The target is a DUF1064 domain-containing protein. The binder, a nanobody, meets a site of strands and loops at the edge of a helix.

Target sequence: MKRSKYGNVPTIGADGVRFASKAEAKRDAELLLLGRANKIHGIQRQPKFDLRVNGRLICRYVGDWSYRDGPAREHNSPLVVEDCKGVQTPAFKIKWALAKALYPAIEWRLTAAGGGYRVAA

Starting nanobody: QVQLQESGGGLVQAGGSLRLSCAASGTLSDFFSVGWYRQAPGKERELVAGITIGGSTNYADSVKSRFTISRDNAKNTVYLQMNSLKPEDTAVYYCAADSLKIRSKRYWGQGTQVTVSS

Computed backbone of the complex, before any changes:
Amino acid sequence: MKRSKYGNVPTIGADGVRFASKAEAKRDAELLLLGRANKIHGIQRQPKFDLRVNGRLICRYVGDWSYRDGPAREHNSPLVVEDCKGVQTPAFKIKWALAKALYPAIEWRLTAAGGGYRVAA
Amino acid sequence: QVQLQESGGGLVQAGGSLRLSCAASGTLSDFFSVGWYRQAPGKERELVAGITIGGSTNYADSVKSRFTISRDNAKNTVYLQMNSLKPEDTAVYYCAADSLKIRSKRYWGQGTQVTVSS
């Protein structure tokens, strides 16, 4: 199997779920641990968003995860959608910007390859 | 003002079934997700099942394969089908909906009691 220099090798996680890269598999495991520790809850993989303007479907965005950033008993906690992206294509950048504009109540997080995170300005 | 009304709780024997309903006063499309939480006496509230606007579902390990969450957009209602009930499922069950309009806002129902006798 030929590896890219950025580590984009398809990877199967401990629970049998297939990920596009080692970074995604590692981040998924980290999120599951945080969920077991009740630091976050409601983890969903591959959340899908229909991005509509004036009722017309423009495109669909699929994130890597969504979750609530807080314990399950918390009355109000940030709703997070997270994407683990090594290379940001022009199409991704447009979809990300549109999703943030359409759903400003969501906290949008972009996690760098290799497990670090980057604050998108 | 969003209101959530749970119904369908009650007393049931172990091995039995119940279906909980969570009716929302608004449209379900105003929420990213709707979930069922439960709290037994002396225990912390825990997530049981959730369903997103895109149809993705998640379940607590303790209820997988026994519970099924679903939604009916025409009725603005989310259901929790609970099969093969056990005494440890006894709790007050709460519906919660995560706002797409108000940052960090979650709406809670008043709760419905589920009691499973052995």
């Amino acid at each position: 199997m030929k590896r890219s220099k950025y580590g984009n090798v398809p990877t199967i996680g401990a629970d049998g779920v297939r990920f596009a890269s080692k970074a995604e598999a590692k981040r998924d495991a980290e999120l599951l641990l945080l969920g077991r520790a009740n630091k976050i809850h409601g983890i969903q993989r591959q959340p899908k968003f229909d991005l509509r303007v004036n009722g017309r479907l423009i495109c669909r965005y699929v994130g890597d995860w969504s979750y609530r950033d807080g314990p399950a008993r918390e009355h109000n906690s940030p709703l997070v959608v997270e994407d683990c992206k090594g290379v940001q294509t022009p199409a991704f950048k447009i979809k990300w910007a549109l999703a943030k504009a359409l759903y400003p109540a969501i906290e949008w997080r972009l996690t760098a390859a290799g497990g670090g995170y980057r604050v998108a300005a | 003002q969003v209101q959530l009304q749970e119904s369908g709780g009650g007393l049931v024997q172990a091995g039995g079934s119940l279906r909980l309903s969570c009716a929302a006063s608004g449209t379900l499309s105003d929420f990213f997700s709707v979930g069922w939480y439960r709290q037994a006496p002396g225990k912390e509230r825990e997530l049981v099942a959730g369903i997103t606007i895109g149809g993705s579902t998640n379940y607590a390990d303790s209820v997988k394969s026994r519970f099924t969450i679903s939604r009916d957009n025409a009725k603005n209602t989310v259901y929790l089908q609970m099969n093969s009930l056990k005494p440890e499922d006894t709790a007050v069950y709460y519906c919660a909906a995560d706002s797409l309009k108000i940052r960090s806002k979650r709406y809670w129902g008043q709760g419905t009691q589920v009691t499973v006798s052995s």

Numbering runs sequentially along each chain, not by an antibody scheme. All structures and outcomes here are computed, not measured. Each variant is built on and compared with the incumbent, the best design so far.

## Variant 1

Is N58K/R103L predicted to be beneficial, detrimental or neutral?

Result: Strongly detrimental. In the incumbent, binder N58 hydrogen-bonds to target Q44, while binder R103 bonds to the target's P104 backbone and salt-bridges E107. Leucine can do neither, but the variant cannot be placed reliably, and neither substitution is isolated.

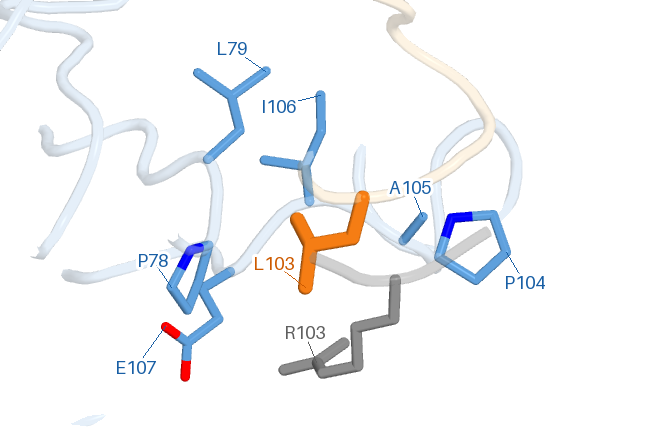
R103L near target P104 and E107, with the old side chain gray, the new one orange and target residues blue. In every panel, a dashed line is a polar contact in that particular model; the discussion ignores those that don't recur across predictions.

## Variant 2

Is predicted binding worse or better with F32S?

Result: Worse. Binder F32, in CDR1, rests against target F49, S66 and L79. Small, polar serine probably cannot cover this largely hydrophobic patch, and no dependable pose emerges.

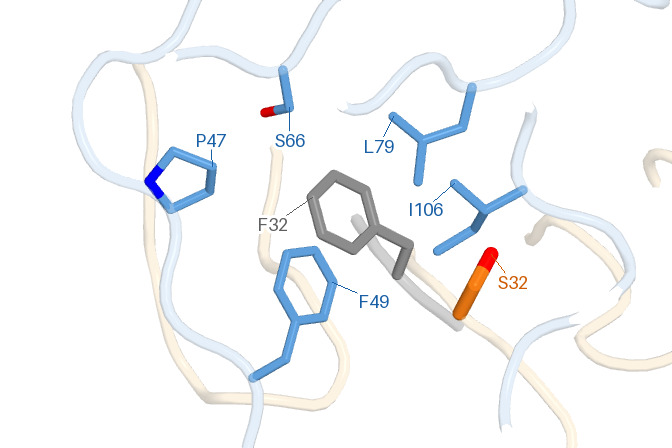
F32S beside target F49, S66 and L79.

## Variant 3

Is D98L a predicted improvement over the incumbent?

Result: No, a large step backward. Binder D98, in CDR3, salt-bridges target R68. Leucine likely leaves that positive charge without a partner, and the docking becomes uncertain.

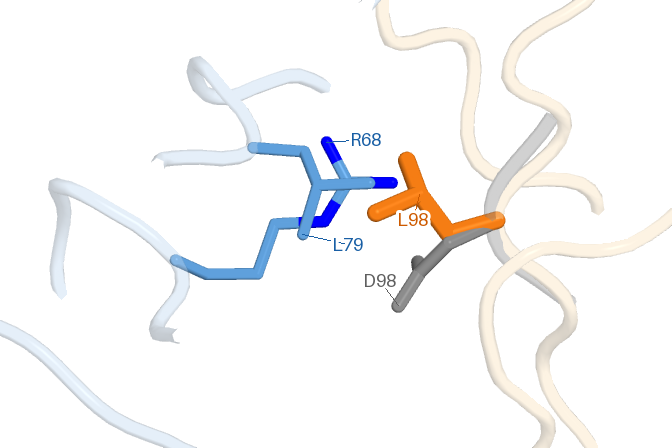
D98L, overlaid on the earlier pose, near target R68 and L79.

## Variant 4

With I53F/R103S/S104G, is the modelled complex more or less stable?

Result: Less stable. Binder I53 has no steady contact and S104 only grazes the target, whereas R103 engages target P104 and E107. Losing the arginine may matter, but combined substitutions and an unresolved pose leave the cause open.

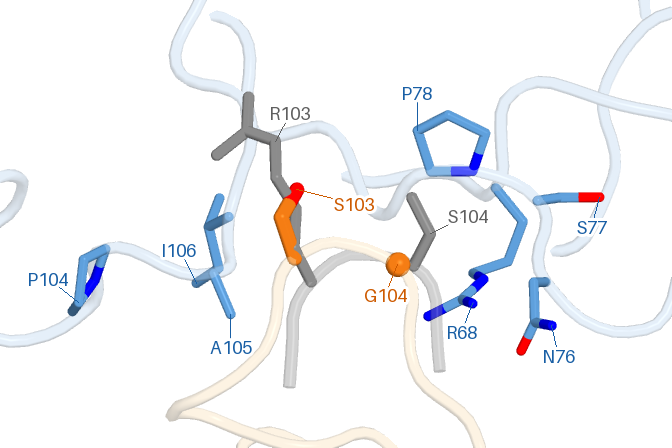
R103S and S104G near target N76, P78 and P104.

## Variant 5

Is F32M expected to give the target a stronger partner?

Result: No, a much weaker one, with no trustworthy pose. Methionine is hydrophobic but flexible, which suggests that target F49 and L79 suit the flat, rigid ring in particular.

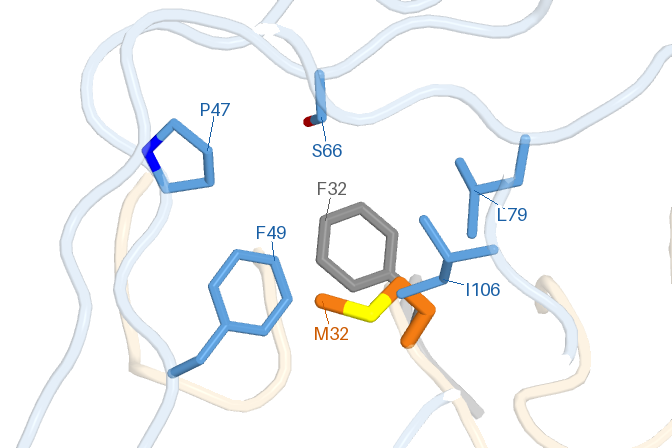
F32M beside target F49, S66 and L79.

## Variant 6

What happens to predicted binding with R106T?

Result: It improves, and this variant becomes the incumbent. Binder R106 hydrogen-bonds to target H41 but crowds the like-charged target R68. Threonine gives up both interactions while keeping the backbone bond to target N76, and binder L47 gains contact with H41. Relieved repulsion plausibly outweighs the lost bond in this setting.

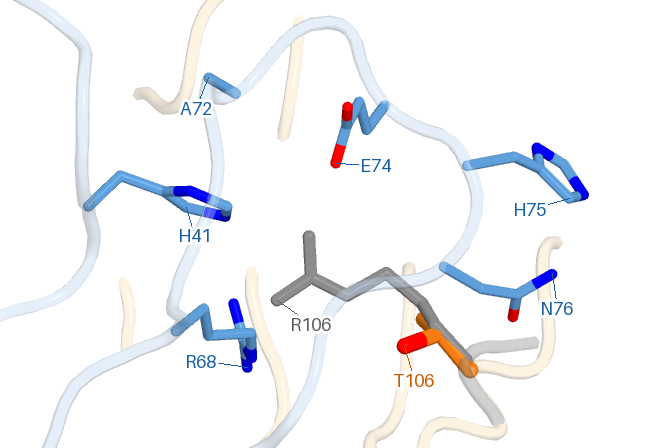
R106T among target H41, R68 and N76.

## Variant 7

Which predicted label fits F32G/L100Y/S104D: beneficial, detrimental or neutral?

Result: Detrimental, by a wide margin, and the pose is uncertain. Glycine removes the ring lying against target P47, F49, S66 and L79. Tyrosine adds bulk where binder L100 meets target Y103 and I106, and aspartate adds charge at the peripheral binder position 104. The ring's loss fits earlier results but is not isolated.

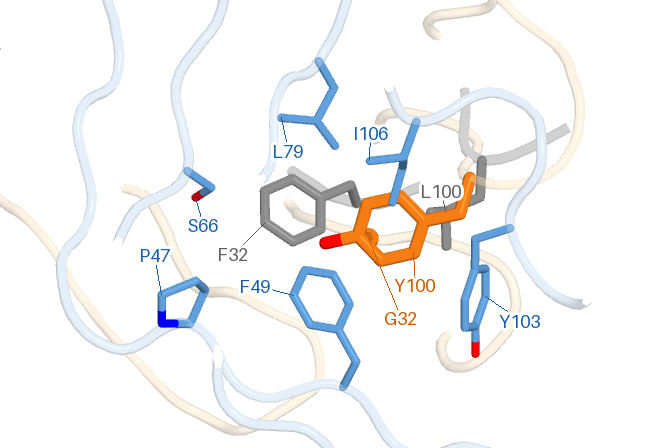
F32G and L100Y near target F49, L79, Y103 and I106.

## Variant 8

Does V34I/T52I/R103K make computed binding worse or better?

Result: Better, and all three carry forward. Binder I52, in CDR2, keeps threonine's contact with target Q44 and adds P47. Binder K103 stays against target A105 without arginine's bond to the P104 backbone, and binder position 34 still has no steady contact. Binder F32 and I53 also reach target I106 and F49, respectively. Broader hydrophobic contact may explain the gain, though no single substitution can claim it.

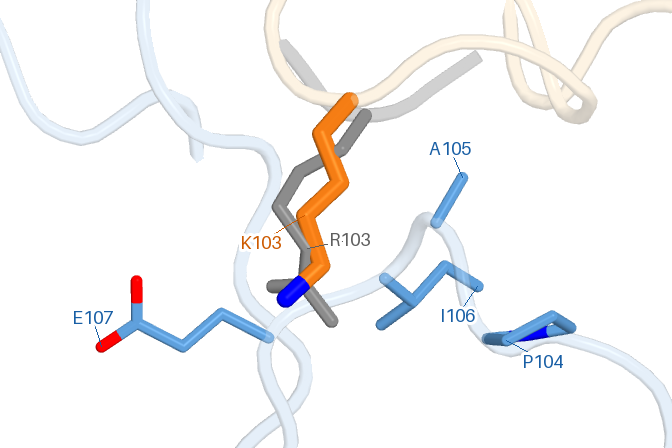
R103K near target P104, A105 and E107.

## Variant 9

Is S104G/T106R predicted to improve on the incumbent?

Result: No, it falls far behind. Binder position 104 stays marginal to the interface. Binder T106 now hydrogen-bonds to target R68, and arginine replaces that bond with a like-charge encounter, a likely cost despite regaining target H41.

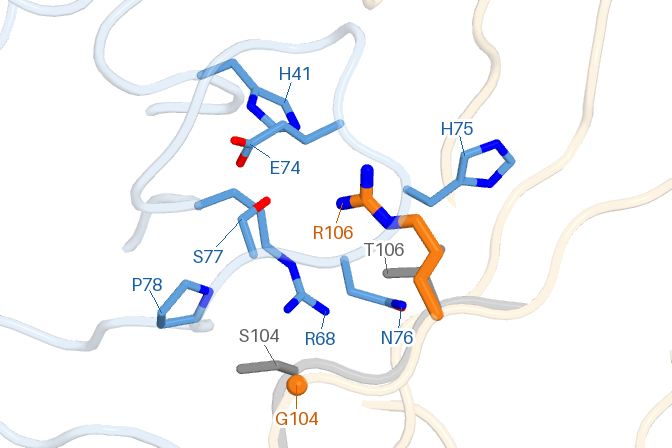
S104G and T106R near target H41, R68 and N76.

## Variant 10

Would G50E/T57E/L100I leave the modelled complex more or less stable?

Result: Less stable. Binder E50 gains a salt bridge to target R68, and E57 only brushes target Q44. Binder I100 keeps contact with target Y103 and adds a backbone bond to A105. However, the pose shifts: binder F32 leaves target F49 and S66, and binder Y37 loses its bond to target H41. The new bonds apparently do not repay the rearrangement.

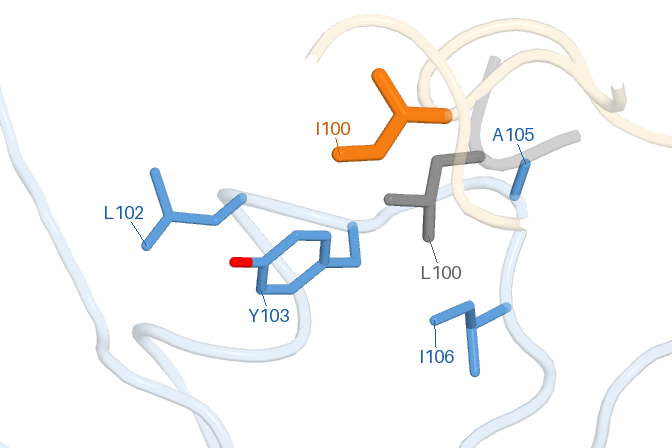
L100I near target L102, Y103 and A105.

## Variant 11

Should F32I give the target a stronger predicted partner?

Result: No, a weaker one. Isoleucine keeps target L79 and I106 and adds A105, but loses F49 and S66, while binder I52 leaves target Q44 and P47. A branched side chain seems a poor stand-in for the ring, despite new hydrogen bonds elsewhere.

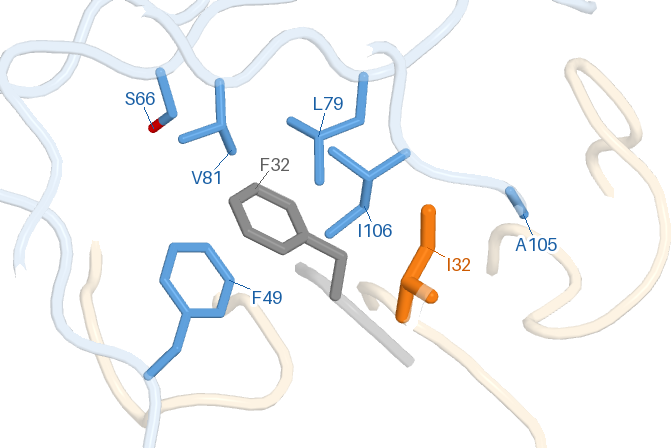
F32I among target F49, L79, A105 and I106.

## Variant 12

How does predicted binding respond to D98R/K103S/S104G?

Result: It deteriorates sharply, with no credible pose. Arginine puts positive charge where binder D98 pairs with target R68, serine shortens the side chain resting on target A105, and glycine trims a marginal contact. The charge reversal is a likely, though unproven, cause.

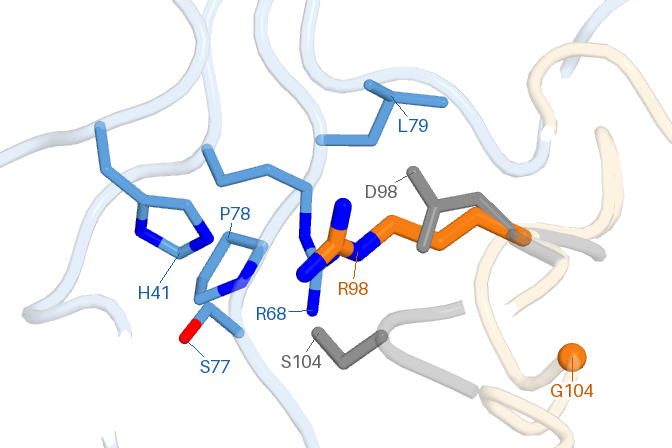
D98R and S104G, overlaid on the earlier pose, near target R68, P78 and L79.

## Variant 13

Is T106R alone predicted to be beneficial, detrimental or neutral?

Result: Detrimental. Arginine bonds to target H41 but again approaches R68, and threonine's bonds to target R68 and N76 disappear. Binder R45 also loses its bonds to target R73 and H75. The decline is smaller than in variant 9, so S104G may contribute there.

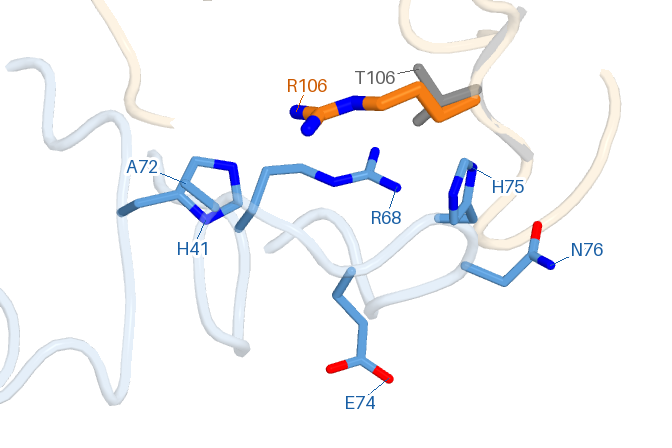
T106R among target H41, R68 and N76.

## Variant 14

Is modelled binding worse or better with I53H/G54L/D98Q?

Result: Neither, so the incumbent stays. Binder H53 keeps contact with target F49 and adds hydrogen bonds to Y103 and the D50 backbone. Binder L54 lies along target K48, F49 and D50, where glycine hardly reached. Binder Q98 trades the salt bridge for hydrogen bonds to target R68 and the L79 backbone, while binder F32 loses target F49, S66 and L79. Gains and losses appear to cancel.

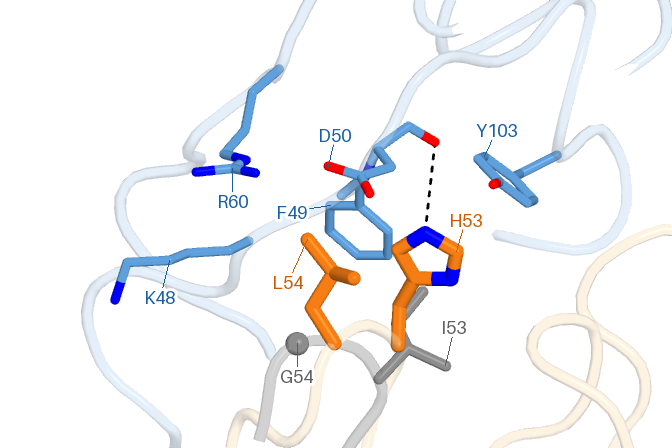
I53H and G54L near target K48, F49, D50 and Y103.

## Variant 15

Is L100N/S104G a predicted improvement over the incumbent?

Result: Yes, and both carry forward. Binder L100 rests on target Y103, whereas asparagine hydrogen-bonds to the target's L102 backbone and touches P104. Binder G104 remains peripheral. Binder F32 moves from target F49 and S66 toward Y103 and A105, and binder S33 bonds to target R68. A polar side chain may suit the exposed backbone here, but the pair shares the credit.

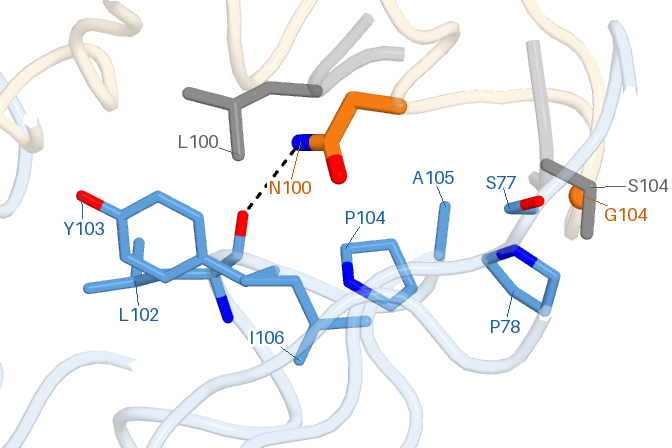
L100N and S104G near target P78, L102, Y103 and P104.

## Variant 16

With T106R on this new incumbent, is the modelled complex more or less stable?

Result: About equally stable, so threonine stays. Arginine still sits near target R68, but keeps the backbone bond to target N76 and also lies against that residue. With no threonine bond to R68 to lose in this pose, the cost may be smaller.

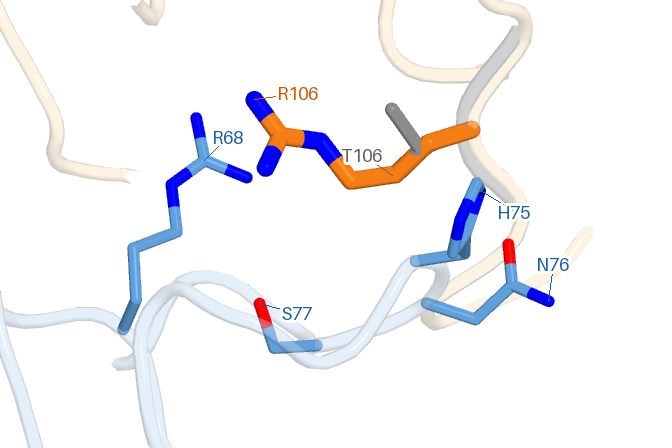
T106R near target R68, H75 and N76.

## What the predictions favor

The best design is variant 15, carrying V34I/T52I/L100N/R103K/S104G/R106T. It has a confidently modelled interface and is predicted to bind far better than the start.

Final sequence: QVQLQESGGGLVQAGGSLRLSCAASGTLSDFFSIGWYRQAPGKERELVAGIIIGGSTNYADSVKSRFTISRDNAKNTVYLQMNSLKPEDTAVYYCAADSNKIKGKTYWGQGTQVTVSS

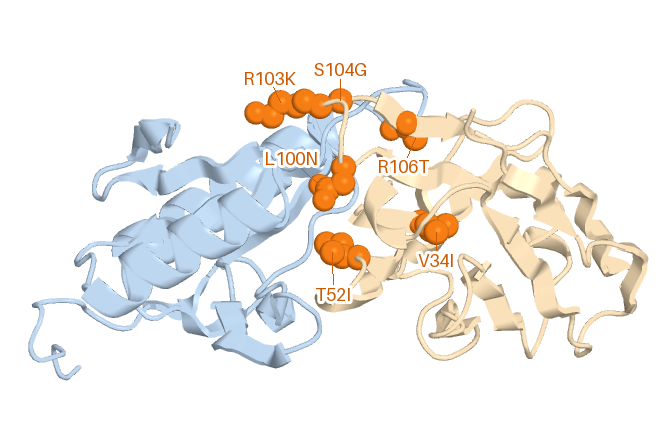
The final complex, with the target pale blue, the binder pale orange and the changed side chains as orange spheres.

The predictions favor phenylalanine at binder position 32, finally against target L79, Y103, A105 and I106, with hydrophobic I52 nearby on target F49 and L79. Target R68 suits an acidic or hydrogen-bonding partner at binder position 98, supported by binder S33. Threonine is the safer choice at binder position 106, since arginine's cost varies with its surroundings.

Binder N100 and K103 fit the target's L102–A105 stretch, although each arrives with other substitutions. The binder's CDR2 backbone bonds to target K48 and D50, and framework Y37, E44 and W108 hold target H41, R73 and H75, respectively.

The predictions argue against replacing the ring at binder position 32, putting leucine or arginine at 98, and adding positive charge beside target R68.